User: What is the target?

Reply: An N-acetyltransferase from Crocinitomicaceae, or possibly one domain of it.

User: Here is its sequence: MDFTIRHYEASDKQGVLAVFDANCPTFFAHEERQYLESYLDNEIEIYAVIEVDGKIVGSGGVNTESTEDGKKGVISWGMIHPDFQGMKLGRKLLEWRIAQLKSIPAVTTIVVRTSQLVAAFYAKKGFVLKHVEADFWAPGFDLYDMELGIER

And the starting design, a 69-residue minibinder: SRRERLRREIRRLREELRRYGVPVEITEQRGGRRAPAIVVEADGRRARFSPEDLDKVVDYLRALLRRAQ

In silico complex, binder last:
């Protein structure tokens, strides 16, 4: 299957929201839509979309955050349209995103704050579970706080 | 600035807590499925604050220090 990963543009917003909506309620609570809307408007540092035949079928990005001891990379708002899941697009997008973070020398640790529904995907890529909080995102959607060290 | 003064106080309190055997991690979280937040982790607990509430972070750390002493 031919696909393209490219940088998000503001005109892509409705396409990204459509992918989010298609993942509700399986992977996101619908009430979280407002947080994605705000992220797309106000918080993007590097965000990408996946296109197949001119349609947005996935998206995801990265951010950085500060600690007292330095900076961490953040895997931000990743999703794949249900009809395109199981085709390794999520893996390709994650690899693209990790490559962006590896290009930042100050970043030695990558975090993802996800749910129990997706945590196995990240675990297979070497992310290690550090913290769990029940019903954090919404009822039935737990916080799984996971971390990956960057080897240089 | 007031923000810089509060950050200096936070660093001082974190260092003092460490000397009492209470390591504290403070993260200014971004890019998550919620609005940006300051998260303070100590003693297996997490406290969450708005990025505008550094004074509340200071108060929280002072309370932790009192309990550690």
């Amino acid at each position: 299957m031919d696909f393209t990963i490219r940088h998000y543009e503001a005109s892509d917003k409705q396409g990204v929201l459509a992918v989010f909506d298609a993942n509700c309620p399986t992977f996101f609570a619908h009430e979280e839509r407002q947080y994605l809307e705000s992220y797309l408007d106000n918080e993007i540092e590097i965000y990408a979309v996946i296109e197949v035949d001119g349609k947005i079928v996935g998206s995801g990005g990265v951010n950085t955050e500060s600690t007292e001891d330095g900076k961490k990379g953040v895997i931000s708002w990743g999703m794949i349209h249900p009809d395109f899941q199981g085709m390794k697009l999520g893996r390709k997008l994650l690899e693209w995103r990790i490559a962006q973070l590896k290009s930042i020398p100050a970043v030695t640790t990558i975090v993802v704050r996800t749910s129990q529904l997706v945590a196995a995907f990240y675990a297979k890529k070497g992310f290690v579970l550090k913290h769990v909080e029940a019903d954090f995102w919404a009822p039935g959607f737990d916080l799984y706080d996971m971390e990956l060290g960057i080897e240089r | 600035s007031r923000r810089e003064r509060l950050r200096r106080e936070i660093r001082r309190l974190r260092e003092e807590l460490r000397r009492y055997g209470v390591p504290v991690e403070i993260t200014e979280q971004r890019g998550g499925r919620r609005a940006p937040a300051i998260v303070v982790e100590a003693d297996g607990r997490r406290a969450r604050f708005s990025p505008e509430d550094l004074d509340k972070v200071v108060d929280y750390l002072r309370a932790l220090l009192r309990r550690a002493q």

Where does it sit?

Reply: Its first strand runs along target residues E65 to E68, the following loop reaches an aromatic patch of F28, W77 and W137, and its third strand lies by H131, E133 and D145. Much of the site is acidic. All structures and outcomes here are computed, with each effect judged by comparing predicted interfaces. Each variant mutates the baseline, the best binder so far.

User: Binder loop residue R33 lies against the target's F28, W77 and W137 and forms a salt bridge with E32. Rate R33Q: helps, hurts, or neutral?

Reply: It is predicted to hurt badly, and the variant has no reliable placement on the target. Glutamine lacks the positive charge that probably suits both the acid and the aromatic rings.

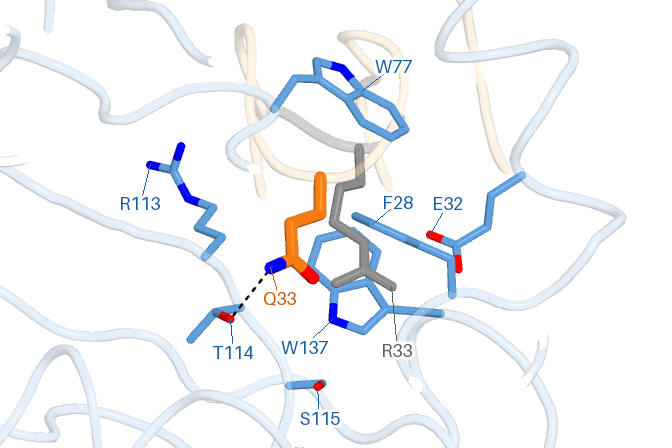
R33Q near target F28, E32, W77 and W137, with the old side chain gray, the new one orange and target residues blue. Dashes in these pictures mark polar contacts in a single prediction; only those that persist from model to model count as bonds in the text.

User: In the same loop, G31 hydrogen-bonds through its backbone to target S76. Would G31N bind any differently?

Reply: Yes, much more weakly in the prediction. Asparagine meets target Y39 and hydrogen-bonds to N63, but the S76 bond goes, as do binder R30's packing on target E65 and P36's on E43. A side chain here probably displaces the loop.

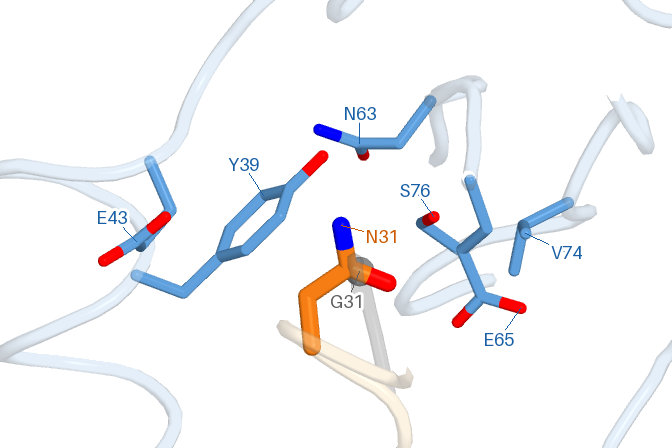
G31N near target Y39, N63 and S76.

User: Would R33T, putting threonine in arginine's place by the target's aromatics and E32, make binding worse or better?

Reply: Far worse, by prediction, with no dependable pose. Threonine is probably too short to span the rings, and it cannot form the salt bridge.

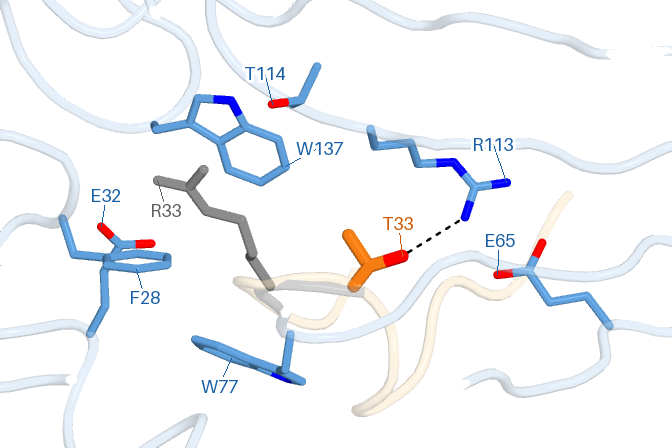
R33T near target F28, E32, W77 and W137.

User: Q29, in the binder's first strand, rests against target R113. Can you tell me whether binding gets worse or better with Q29N?

Reply: Worse, most likely. Yet the modelled asparagine keeps that contact and adds a hydrogen bond to R113, while binder R34 gains target F136. The contacts don't explain the decline.

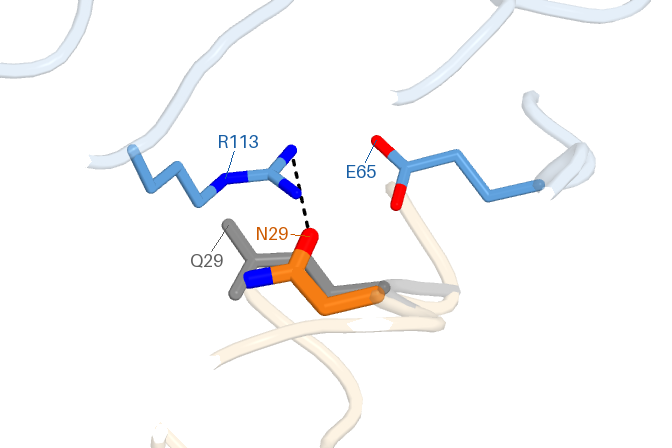
Q29N near target E65 and R113.

User: R14, in the binder's first helix, leans on target E68 and forms a salt bridge with D69. How does R14N rate?

Reply: It is expected to hurt greatly. Asparagine only grazes E68 and loses D69, so it seems too short to reach this target loop properly.

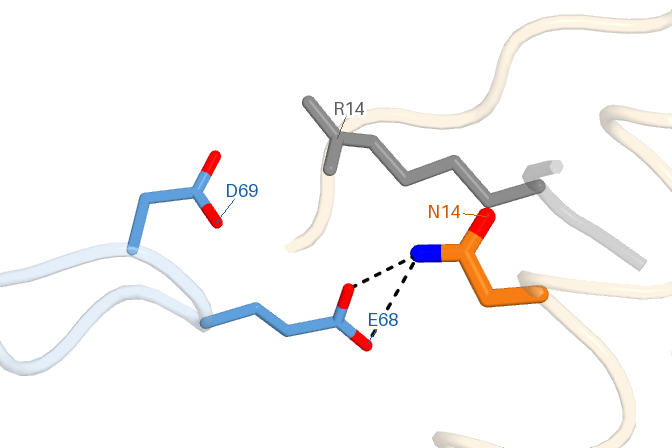
R14N near target E68 and D69.

User: Would G31S, adding a small side chain where the backbone bonds to target S76, change binding?

Reply: Yes, predicted binding is much weaker. Serine touches target Y39 and N63, but the S76 bond disappears, along with binder G32's backbone bond to target W77 and some packing by R30 and P36. The loop may need glycine's compactness or backbone freedom.

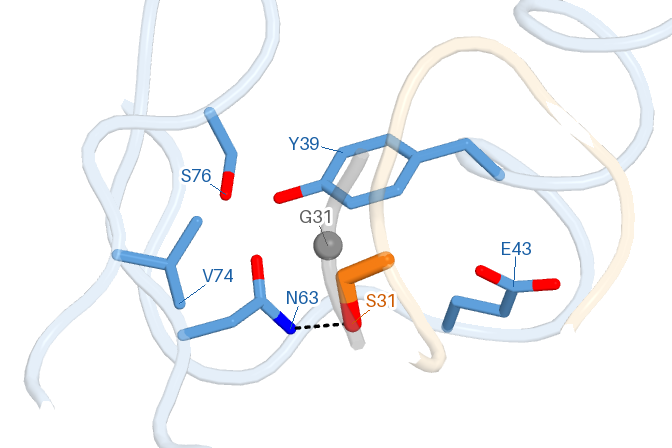
G31S near target Y39, N63 and S76.

User: Hypothetically, is the binder worse or better with R33A, leaving a methyl group where arginine meets the target's rings and E32?

Reply: Much worse, as modelled, and its position becomes uncertain. Alanine presumably leaves the aromatic patch uncovered and E32 without this charged partner.

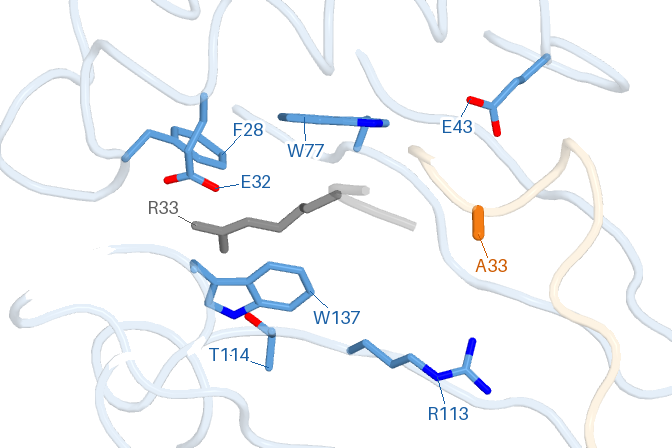
R33A laid onto the baseline's pose, near target F28, E32, W77 and W137.

User: Does R33V, offering those same target residues a branched hydrocarbon, make binding worse or better?

Reply: Far worse, most likely. No convincing complex emerges, which suggests that a short hydrophobic group cannot replace arginine's reach and charge.

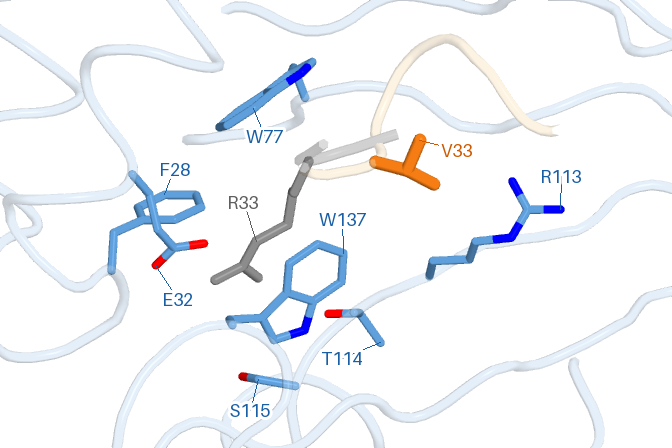
R33V near target F28, E32, W77 and W137.

User: Rate R33I, with a larger hydrocarbon replacing the arginine that contacts target F28, W77, W137 and E32.

Reply: The prediction is that it hurts severely, again without a trustworthy pose. Taken together, these substitutions point to a need for a long, positive side chain, though they don't separate length from charge.

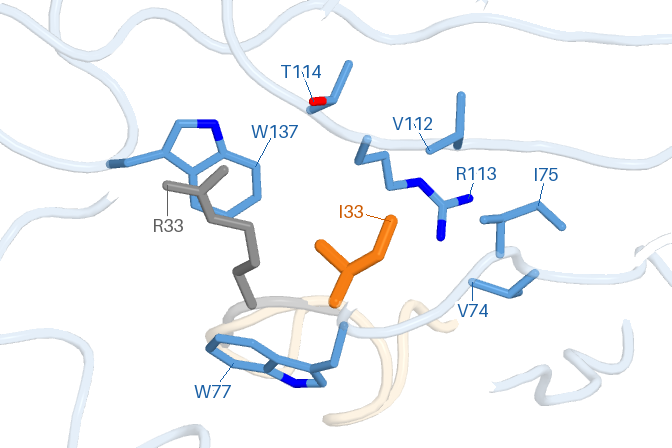
R33I near target W77, R113 and W137.

User: R46, in the binder's third strand, lies on target H131 and forms a salt bridge with D145. Would R46S bind differently?

Reply: Yes, more weakly, according to the model. Serine makes no lasting target contact. Binder R48 also loses target E133 and F136, and R14 loses its salt bridge to D69. R46 may help hold this edge of the interface in place.

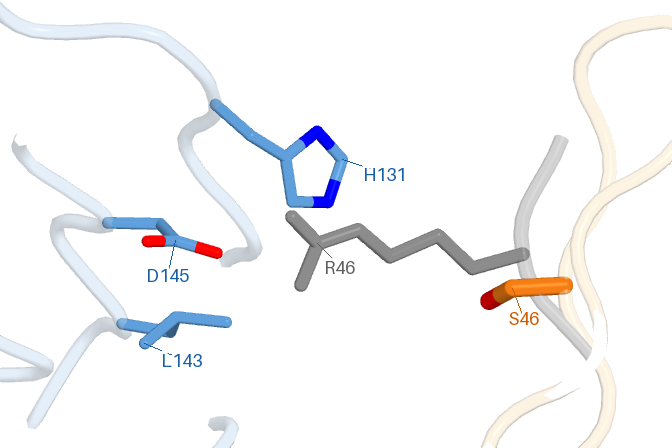
R46S near target H131, L143 and D145.

User: Would R14Y, exchanging the arginine at target E68 and D69 for tyrosine, make the binder worse or better?

Reply: Better, in the prediction. Tyrosine keeps the packing on E68 and hydrogen-bonds to D69, while binder R11 gains a salt bridge and a hydrogen bond with target E68, the latter to its backbone. Set beside asparagine, this suggests that reach and a polar tip matter more than charge at position 14. R14Y joins the baseline.

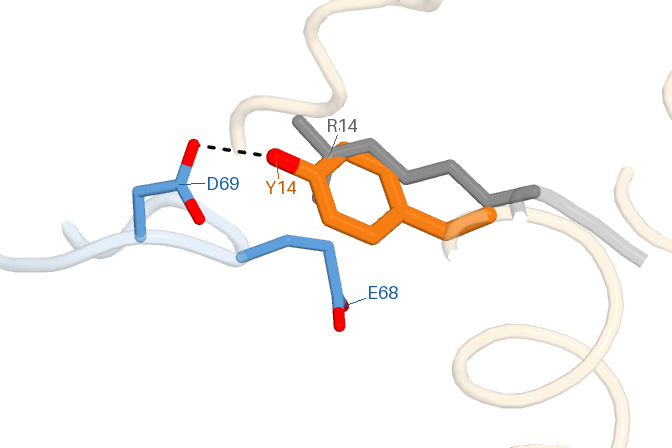
R14Y near target E68 and D69.

User: In this baseline, G31's backbone bonds to both E43 and S76 of the target. Does G31S make binding worse or better here?

Reply: Most likely much worse. Serine touches target N63 but loses both bonds. Binder G32 loses its bond to target W77, and T27 and R30 stop packing against E65. Again, the loop seems unable to accommodate a side chain.

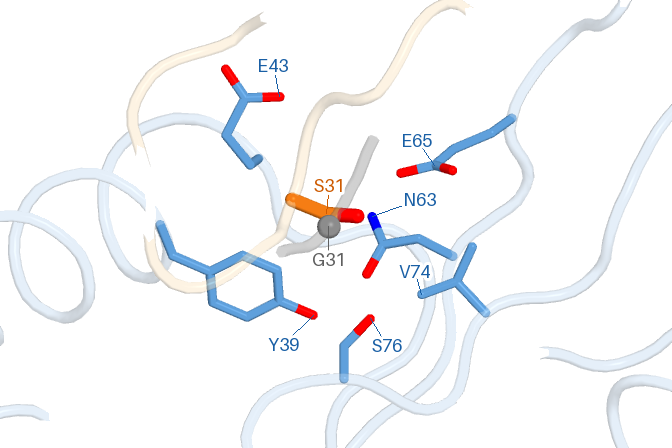
G31S near target E43, N63 and S76.

User: Rate R46F, which puts an aromatic ring where arginine meets target H131 and D145.

Reply: It hurts predicted binding. Phenylalanine still lies against H131, but the salt bridge is gone, as is binder I26's backbone bond to target E68. Since serine also falls short, the charge pairing with D145 probably matters.

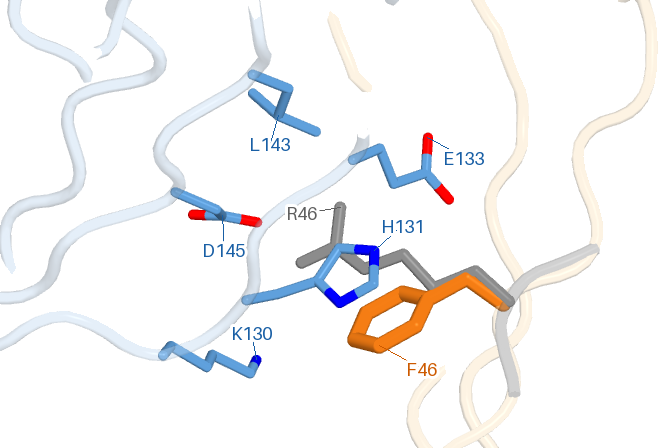
R46F near target H131 and D145.

User: I26, in the binder's first strand, touches target E68 and shares a backbone hydrogen bond with it. Would I26V bind any differently?

Reply: No, essentially no differently, as computed. Valine keeps both contacts, probably because it is a similarly branched residue suited to strands. Binder E25 comes near the like-charged target D69, and G31 loses its bond to target E43, with little net effect. The baseline keeps I26.

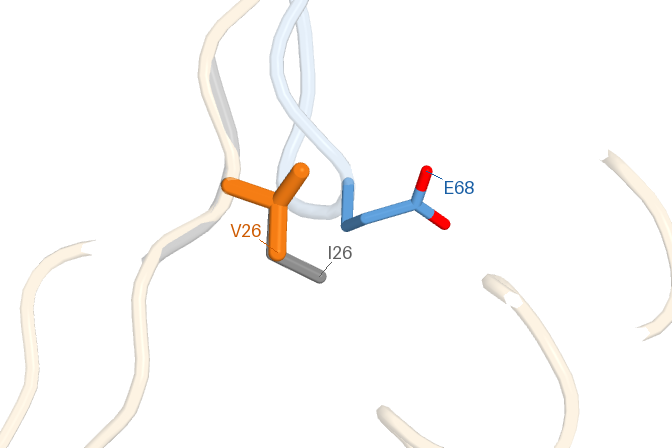
I26V beside target E68.

User: Binder E28 pairs backbone to backbone with target S66. Would E28A make binding worse or better?

Reply: Far worse, the prediction says, with no well-defined placement. A backbone contact alone doesn't explain that. Alanine might destabilize the strand, or glutamate might help organize the arginine-rich binder.

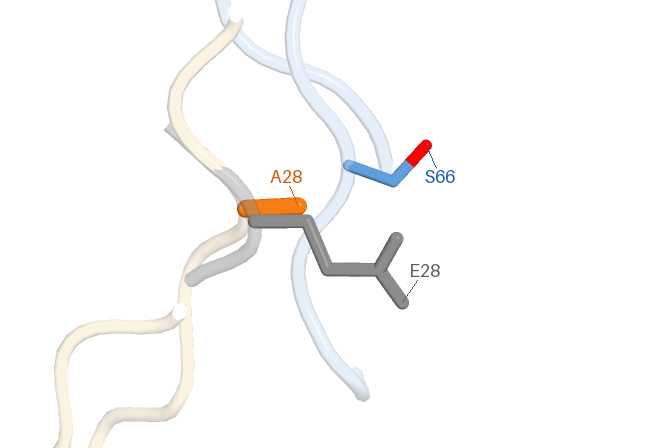
E28A laid onto the baseline's pose, beside target S66.

User: P36, in the binder's loop, sits against target E43. Is binding worse or better with P36A?

Reply: Much worse, most likely. Alanine keeps no consistent target contact, and binder G31 loses its bond to E43. Proline's ring probably both supplies packing and restrains the loop.

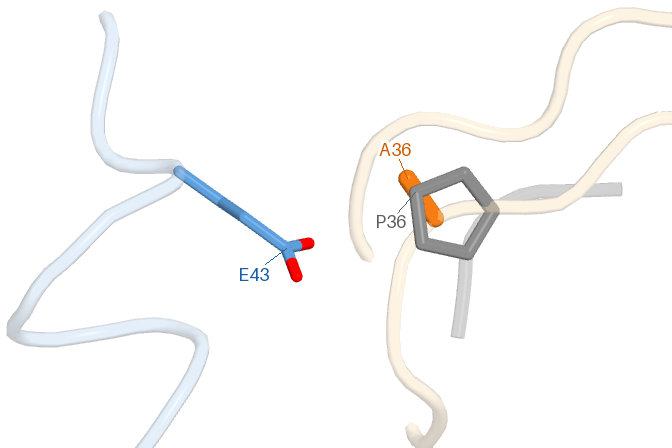
P36A beside target E43.

User: Binder A35 only brushes the target's Y35. Rate A35P: helps, hurts, or neutral?

Reply: It is predicted to help. Proline packs against the tyrosine, and binder R34 recovers the salt bridge with target E32 that it has in the starting design. The ring likely adds contact and stiffens the loop. G31's bond to target E43 is lost here too, so that bond seems dispensable. A35P joins the baseline.

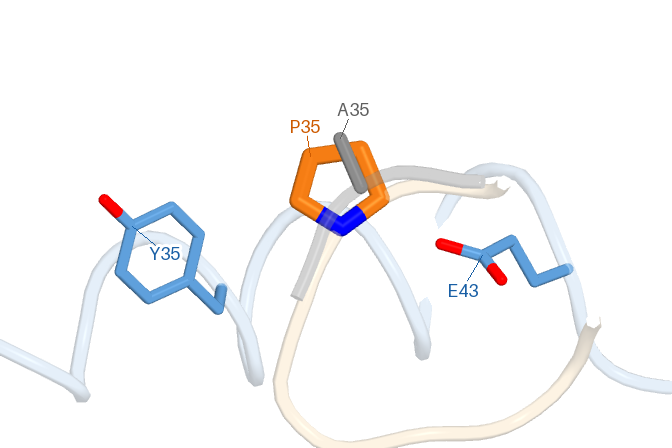
A35P near target Y35 and E43.

User: Which design comes out best overall?

Reply: R14Y+A35P, which has a confidently modelled interface and better predicted binding than the start.

Its sequence is: SRRERLRREIRRLYEELRRYGVPVEITEQRGGRRPPAIVVEADGRRARFSPEDLDKVVDYLRALLRRAQ

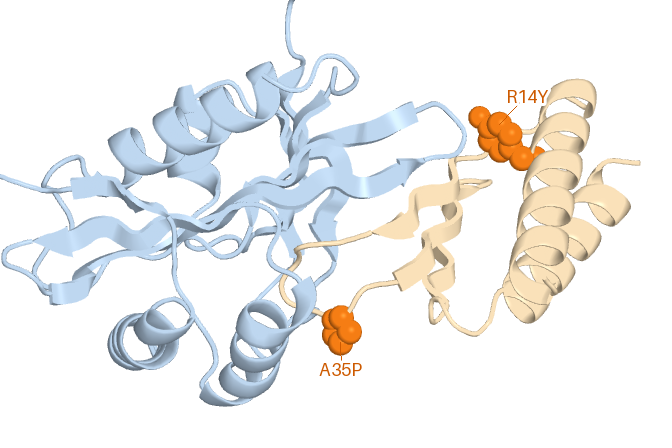
The final complex, with the target pale blue, the binder pale orange and the side chains that differ from the start as orange spheres.

User: So what does this target want from a binder?

Reply: The predictions favor a loop anchored by arginine at binder position 33, against target F28, W77, W137 and E32. Glycine at 31 lets the backbone bond to target S76, and prolines at 35 and 36 pack against target Y35 and E43.

They also favor a strand pairing with the target's backbone at S66 and E68, with isoleucine or valine at binder position 26, glutamate at 28 and glutamine at 29. On the flanks, tyrosine at 14 reaches target E68 and D69, and arginine at 46 pairs with target D145. Binder R11, R18, R34 and R48 make further salt bridges to target acids, though no variant tests them directly.

The predictions argue against shorter, uncharged residues at binder position 33, side chains at 31, alanine at 28 or 36, asparagine at 14 or 29, and losing the positive charge at 46.